# Reading a minibinder's interface with a hydrogenase maturation protease

Target, the hydrogenase maturation protease of Prochlorothrix hollandica: MGKTLGKTLIIGYGNTLRQDDGVGYGMAETVAEWGLPGVTCRSVHQLTPDLALLLVEVEQVIFIDVFRWQGEPGDRPSYRVEPVAVGGTRNPVGHSCNPRSILALGRSLFGATCTATWLLIPGQDFGFGETLSPLTIAAQAEALAYLNAILIPDAPS

Starting minibinder, 84 residues: GKPGKLTKEEKIEDLEWVIEQLEYIISVADSEEEEYKSDIKRYKKSGDYKNAKLAKKMLKKVRKRKARAKKSLKFLKKELKKLQ

Predicted structure:
């Protein structure tokens, strides 16, 4: 059974001069290199509210970001996949912009109907520099495999 | 208005907020652009070519962000006029 995949938008964000904080940005660049039909990628240093305009043409958006790993004894950190809740604040106070507010603006102001997902990569080092920590490199590899698996059309059964 | 459905006045308010954020983003980008230009000149003068190269990369990214924001701003100002 072959299904036509809907349009997917990948938004990877973070500061590439702050080590692991750049992982989302870099992953979006990597996925763009895969050249998948129906997949559009944006790499940005920070989320801005006009990204909500991009949501009107897609069936799903995946936001790729880092989270600060705080560790449990014995745990090996990996990526997390979380839904972005509908009904977030459209106009957050201050200059912060997050996936919930972008989804809310896209839905209410521009008629977007897409689903939204956070893909969160554990980060350890956030100093000045472009180099990812070994922990983040390993989690990134697992997350890229996940993205590859969900973005490539299912084989005929 | 009803949940998930904006009144005309609420749509205008939201568009004005987005426009204001984009104007702020452009203003910050103008300042960042000048700082990176100064950094590049300083790093080259001191022979720090590694950091001069990094600053050039950042300048390119700031310029791309500013250009995108300006394009979005122009479009959204037109959309706002349609509602007024």
């Amino acid at each position: 059974m072959g299904k036509t995949l809907g349009k997917t938008l990948i938004i990877g964000y973070g500061n590439t001069l702050r080590q692991d904080d750049g992982v989302g940005y870099g992953m979006a660049e990597t996925v763009a290199e895969w050249g998948l039909p129906g997949v559009t990628c944006r790499s940005v240093h920070q989320l801005t509210p006009d990204l909500a305009l991009l949501l009107v043409e897609v069936e799903q958006v995946i936001f790729i970001d880092v989270f600060r790993w705080q560790g449990e004894p014995g745990d090996r950190p990996s990526y997390r996949v979380e839904p972005v809740a509908v009904g977030g604040t459209r106009n957050p106070v201050g200059h912060s912009c997050n996936p919930r507010s972008i989804l809310a603006l896209g839905r209410s102001l521009f008629g977007a109907t897409c689903t939204a997902t956070w893909l969160l990569i554990p980060g350890q080092d956030f100093g000045f520099g472009e180099t990812l920590s070994p922990l983040t490199i390993a989690a990134q590899a697992e997350a890229l495999a996940y993205l590859n698996a969900i973005l490539i059309p299912d084989a005929p059964s | 208005g009803k949940p998930g459905k904006l009144t005309k006045e609420e749509k205008i308010e939201d568009l004005e907020w987005v426009i204001e954020q984009l104007e702020y983003i452009i203003s910050v980008a103008d300042s960042e652009e000048e700082e990176y230009k100064s950094d590049i000149k300083r790093y080259k003068k001191s022979g720090d070519y590694k950091n001069a190269k990094l600053a050039k990369k950042m300048l390119k990214k700031v310029r791309k962000r500013k250009a995108r924001a300006k394009k979005s701003l122009k479009f959204l100002k037109k959309e706002l006029k349609k509602l007024q």

The binder meets the target with two helices. Helix 1 lies against target Pro49, Leu105, Leu109 and the loop from Arg90 to His95. Helix 2 runs from target Glu130 and Leu17, past His45 and Asp50, to Leu53 and Phe110.

All structures and outcomes here are computed predictions, not measurements, and real binding may differ. Each mutant is made from and compared with the reference, the best design so far.

## Helix 1 and the middle of helix 2

Binder Glu13, on helix 1, has no steady contact with the target. Is the E13S mutant worth pursuing for binding?

Result: Not for binding; predicted affinity is about the same. Ser13 also makes no steady contact, which probably explains the indifference. Binder Leu6 loses contact with target Arg90, and the starting design remains the reference.

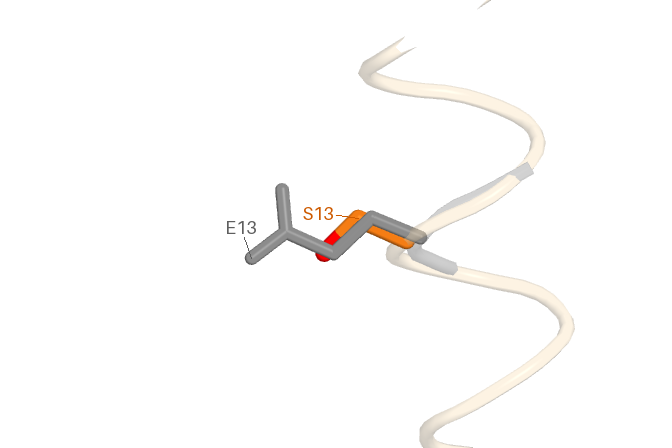
E13S, with the old side chain gray and the new one orange; target residues, blue in close-ups, are too distant to be drawn here. Each close-up shows one of several predicted models, with close polar atoms joined by dashes; a bond that most other predictions lack is treated as absent in the text.

Binder Arg65, on helix 2, has no stable partner on the target. Does the R65D mutant gain or lose affinity?

Result: It gains predicted affinity and becomes the reference. Asp65 hydrogen-bonds to the backbone of target His45, and binder Arg68 now rests against target Leu51. A short carboxylate can accept a bond from a backbone NH, as arginine's side chain cannot, which may explain the gain.

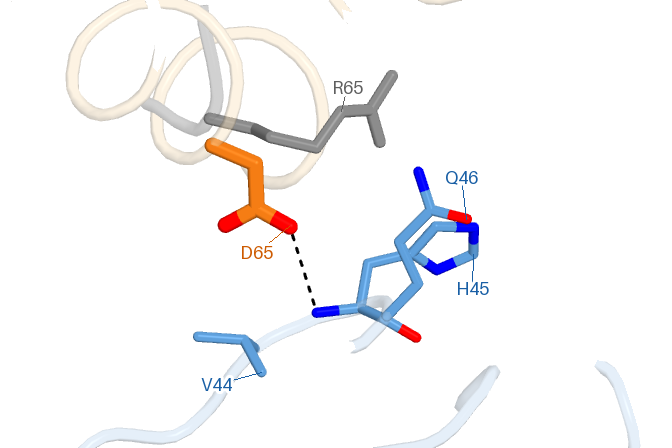
R65D with target Val44, His45 and Gln46.

Binder Met58 lies against target Leu17 and His45. Could M58A weaken the interaction?

Result: Yes, it is predicted to weaken it. Ala58 keeps Leu17 but loses His45. New packing of binder Trp17 against target Leu105, and binder Asp65 against His45, apparently cannot replace methionine's long nonpolar side chain.

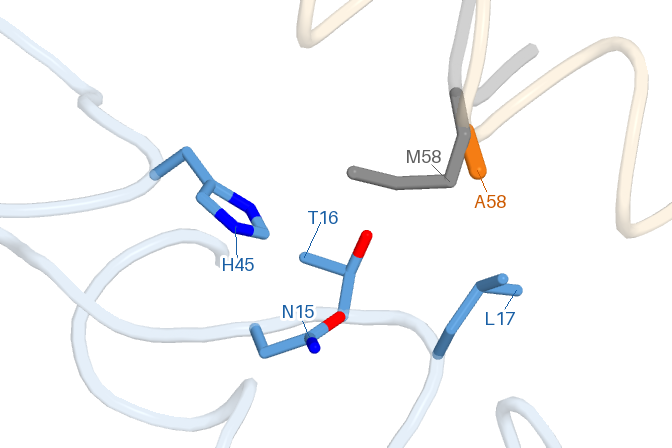
M58A with target Asn15, Thr16, Leu17 and His45.

## Around target Asp50, and back to helix 1

Binder Ser72, on helix 2, sits against target Asp50 and hydrogen-bonds to it. Is S72R worth pursuing for binding?

Result: No, it is predicted to bind far worse. Arg72 forms a salt bridge with Asp50 and touches target Leu53, but binder Arg68 loses its own bridge to Asp50 and its contacts with target Thr48 and Leu51. The bulky newcomer seems to displace a useful neighbour.

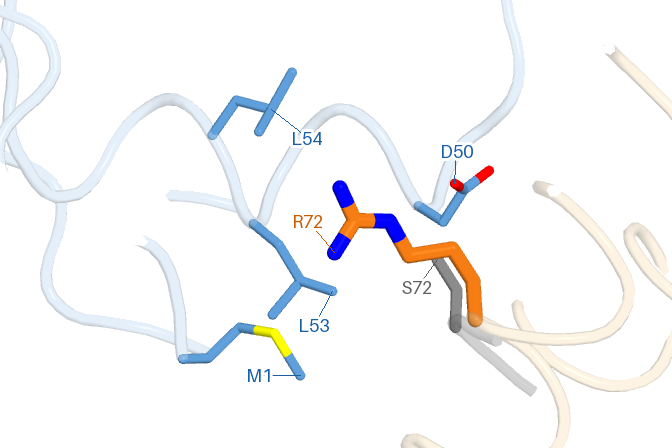
S72R with target Met1, Asp50, Leu53 and Leu54.

In the reference carrying R65D, binder Glu13 still lacks a steady contact. Does E13S gain or lose affinity here?

Result: Neither; computed affinity is essentially unchanged. Ser13 finds no partner either, and the mutation is not kept.

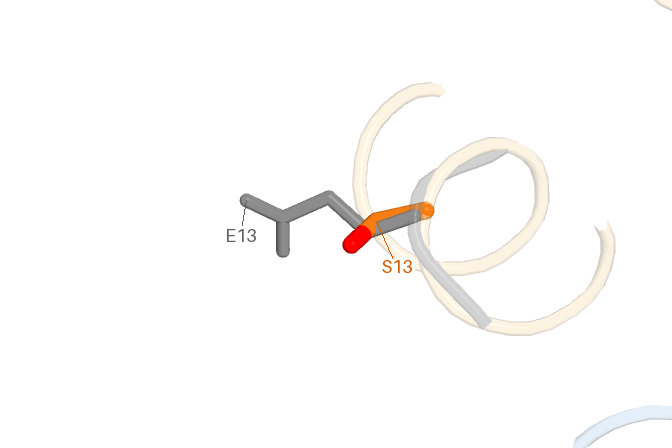
E13S, with no target residue near enough to draw.

Binder Ala69, on helix 2, only grazes target Asp50. Could A69N weaken the interaction?

Result: Unlikely; it is predicted to strengthen it, and the reference now carries both R65D and A69N. Asn69 hydrogen-bonds to target Thr48 and Asp50. Its compact amide probably helps by engaging polar groups to which alanine's methyl offers little.

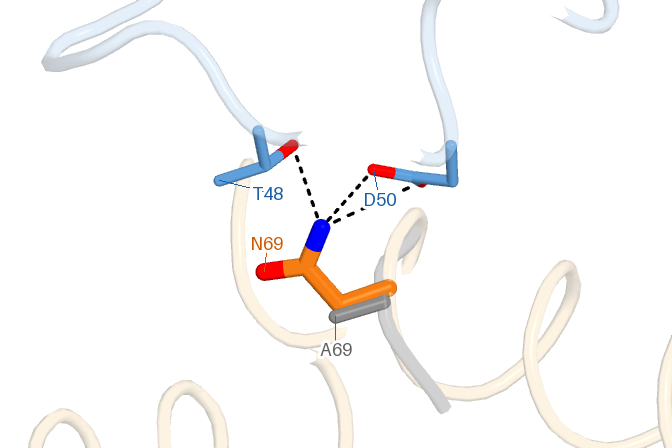
A69N with target Thr48 and Asp50.

## Nonpolar contacts along helix 2

Binder Met58 now touches only target Leu17. Is M58A worth pursuing in this setting?

Result: No, modelled binding is again worse. Ala58 still reaches Leu17, while binder Leu6 and Leu76 lose target Arg90 and Leu53, respectively. The local contacts do not explain the loss, though both alanine mutants suggest that side-chain bulk matters here.

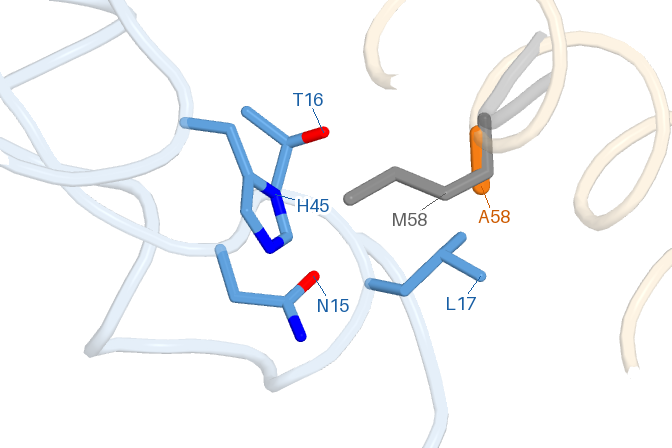
M58A beside target Asn15, Thr16, Leu17 and His45.

Binder Leu54 nestles among target Leu17, Phe128 and Glu130. Does L54M gain or lose affinity?

Result: Neither; predicted affinity stays similar, so Leu54 remains. Met54 keeps those partners and adds target Gly129, while binder Lys11 loses target Leu109. One sizeable hydrophobic residue seems able to stand in for another.

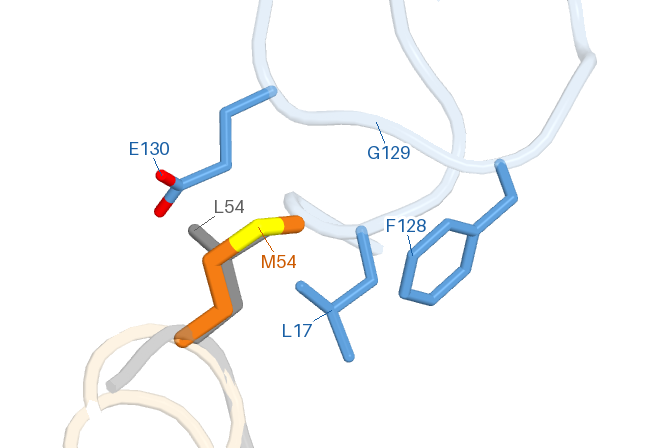
L54M with target Leu17, Phe128, Gly129 and Glu130.

Binder Leu76 leans on target Leu53 and Phe110. Could L76F weaken the interaction?

Result: Yes, and the predicted loss is large. Phe76 keeps both partners and adds target Asp50, but contacts shift along helix 1. For example, binder Lys11 and Trp17 lose target Leu109 and Pro49, respectively, while binder Asp14 gains a hydrogen bond to target Ser108. The rigid ring may fit only by changing how the binder sits.

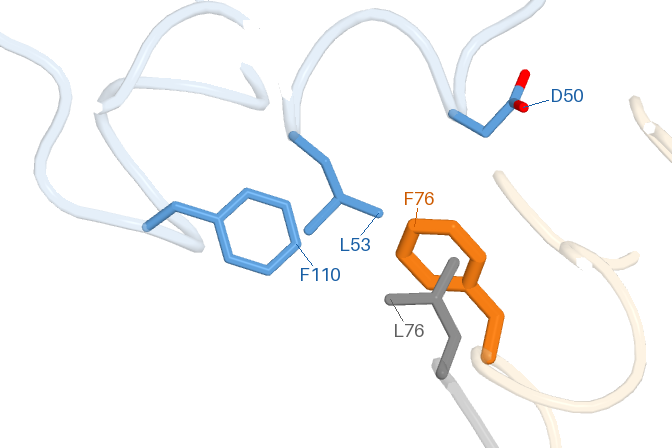
L76F with target Asp50, Leu53 and Phe110.

L54Q puts a polar amide where binder Leu54 meets target Leu17, Phe128 and Glu130. Is this mutant worth pursuing for binding?

Result: No, it is expected to bind worse. Gln54 retains Leu17 and Glu130 but loses Phe128. Since the similarly sized methionine is tolerated, nonpolar contact with that ring is probably what counts.

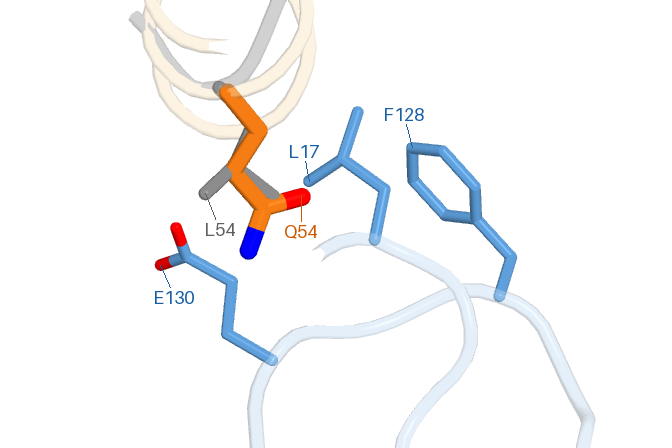
L54Q with target Leu17, Phe128 and Glu130.

## Charged side chains on both helices

Binder Lys57, on helix 2, forms a salt bridge with target Glu130. Does K57R gain or lose affinity?

Result: Neither; modelled affinity is about level, and the reference stands. Arg57 preserves the bridge, suggesting that either positive residue serves. Binder Leu6 and Leu54 lose target Arg90 and Leu17, respectively, at no evident cost.

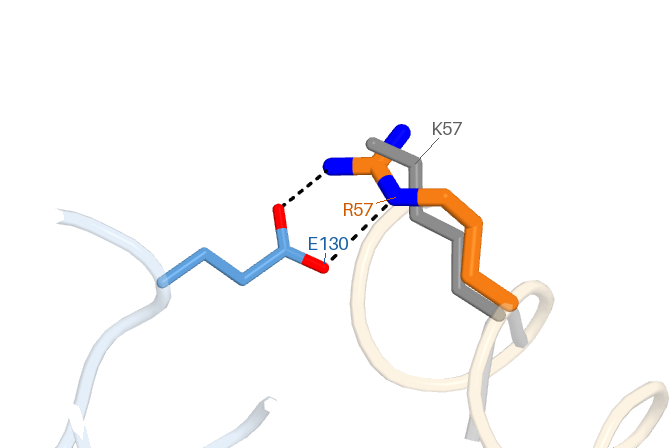
K57R with target Glu130.

Binder Lys64, on helix 2, just brushes target Tyr25 and Ser43. Could K64R weaken the interaction?

Result: Unlikely; predicted binding stays similar, and Lys64 is retained. Arg64 hydrogen-bonds to Tyr25 and the backbone of Ser43, while binder Asp65 loses contact with target Val44. The new bonds may only repay the cost of shedding water and immobilising a flexible side chain.

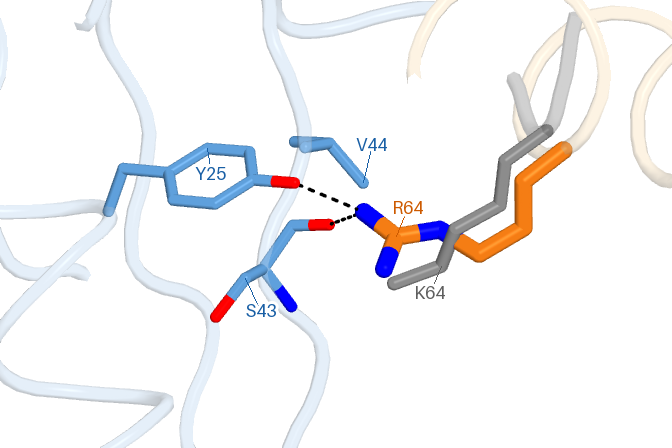
K64R with target Tyr25, Ser43 and Val44.

With R65D and A69N both present, binder Glu13 remains without a lasting target contact. Is E13S worth pursuing now?

Result: Not for binding; the prediction is again about the same, so Glu13 stays. Ser13 engages nothing steadily, and binder Leu6 slips off target Arg90 without apparent penalty.

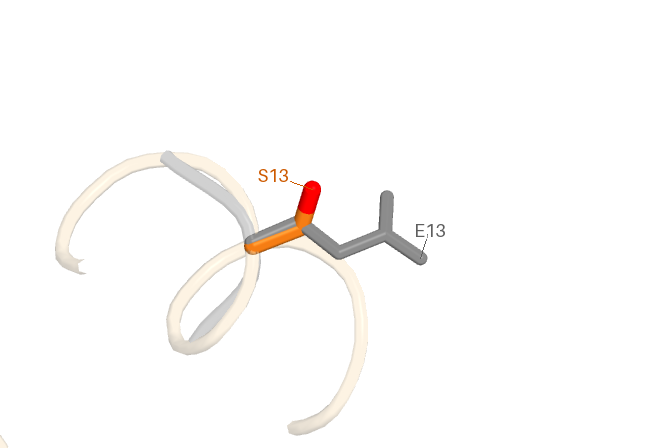
E13S, with no target residue within drawing range.

Binder Lys11, on helix 1, rests against target Leu109. Does K11Y gain or lose affinity?

Result: Neither; expected affinity is much the same, and the reference holds. Tyr11 also touches Leu109, but binder Leu15 no longer does, and binder Leu6 loses target Arg90. The ring may simply trade one patch of packing for another.

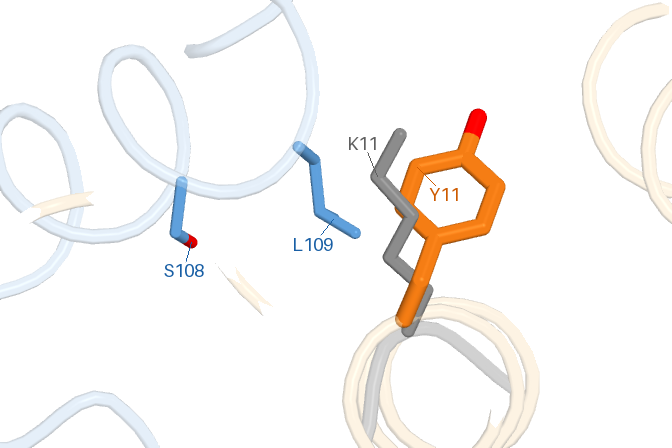
K11Y with target Ser108 and Leu109.

## Polar contacts at target Thr48 and Asp50

S72T adds a methyl group to binder Ser72, which touches and hydrogen-bonds to target Asp50. Could this weaken the interaction?

Result: Yes, predicted binding is far worse. The mutant cannot be placed reliably on the target, so its contacts are unknown. Taken with S72R, this suggests that the position has little room for anything larger than serine.

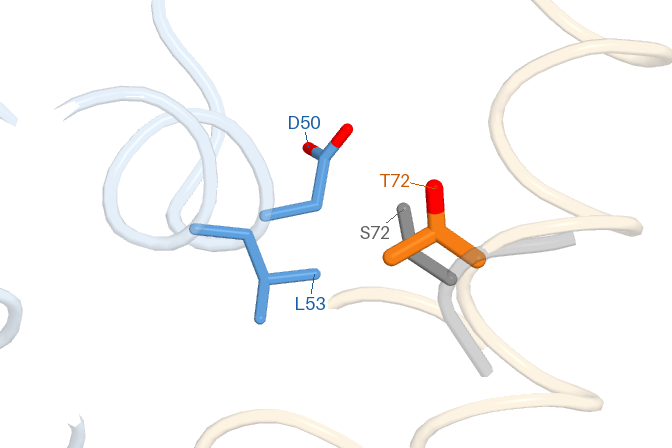
S72T with target Asp50 and Leu53.

Binder Arg68 hydrogen-bonds to target Thr48, forms a salt bridge with Asp50 and lies against Leu51. Is R68Y worth pursuing for binding?

Result: No, it is predicted to bind far worse. The modelled complex is too uncertain to assign contacts to Tyr68. Tyrosine lacks the positive charge that pairs with Asp50, a plausible cause.

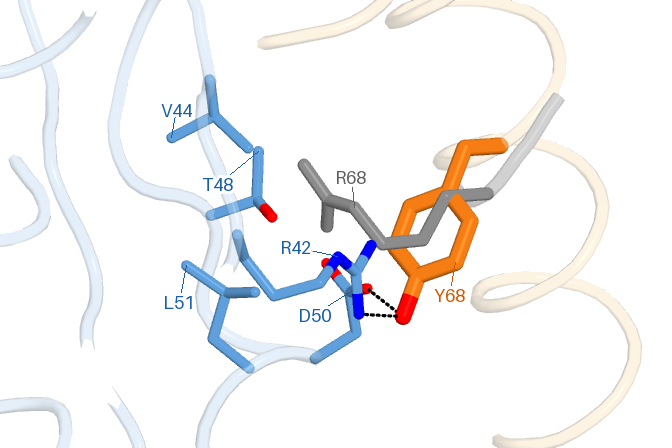
R68Y with target Arg42, Val44, Thr48, Asp50 and Leu51.

## The whole interface

The best design carries R65D and A69N. It is predicted to bind far better than the start, and its interface is modelled with confidence.

Final sequence: GKPGKLTKEEKIEDLEWVIEQLEYIISVADSEEEEYKSDIKRYKKSGDYKNAKLAKKMLKKVRKDKARNKKSLKFLKKELKKLQ

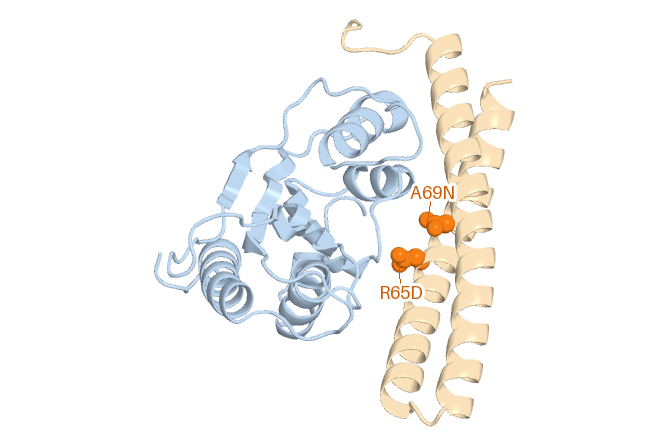
The final complex, with the target pale blue, the binder pale orange and the R65D and A69N side chains as orange spheres.

The predictions favor a closely fitted polar network on binder helix 2: Asp65 for the backbone of target His45, Arg68 and Asn69 for target Thr48 and Asp50, and a small Ser72 beside Asp50.

Around it, they favor nonpolar packing: leucine or methionine at binder position 54 for target Phe128, methionine at 58 for target Leu17, and leucine at 76 for target Leu53 and Phe110. On helix 1, binder Asp14, Trp17, Val18 and Gln21 also contact the target, though their preferences are untested. The mutations tried at binder positions 11, 13, 57 and 64 make little predicted difference.

The predictions argue against enlarging binder Ser72 or Leu76, trimming Met58, making position 54 polar, or giving up the arginine at 68.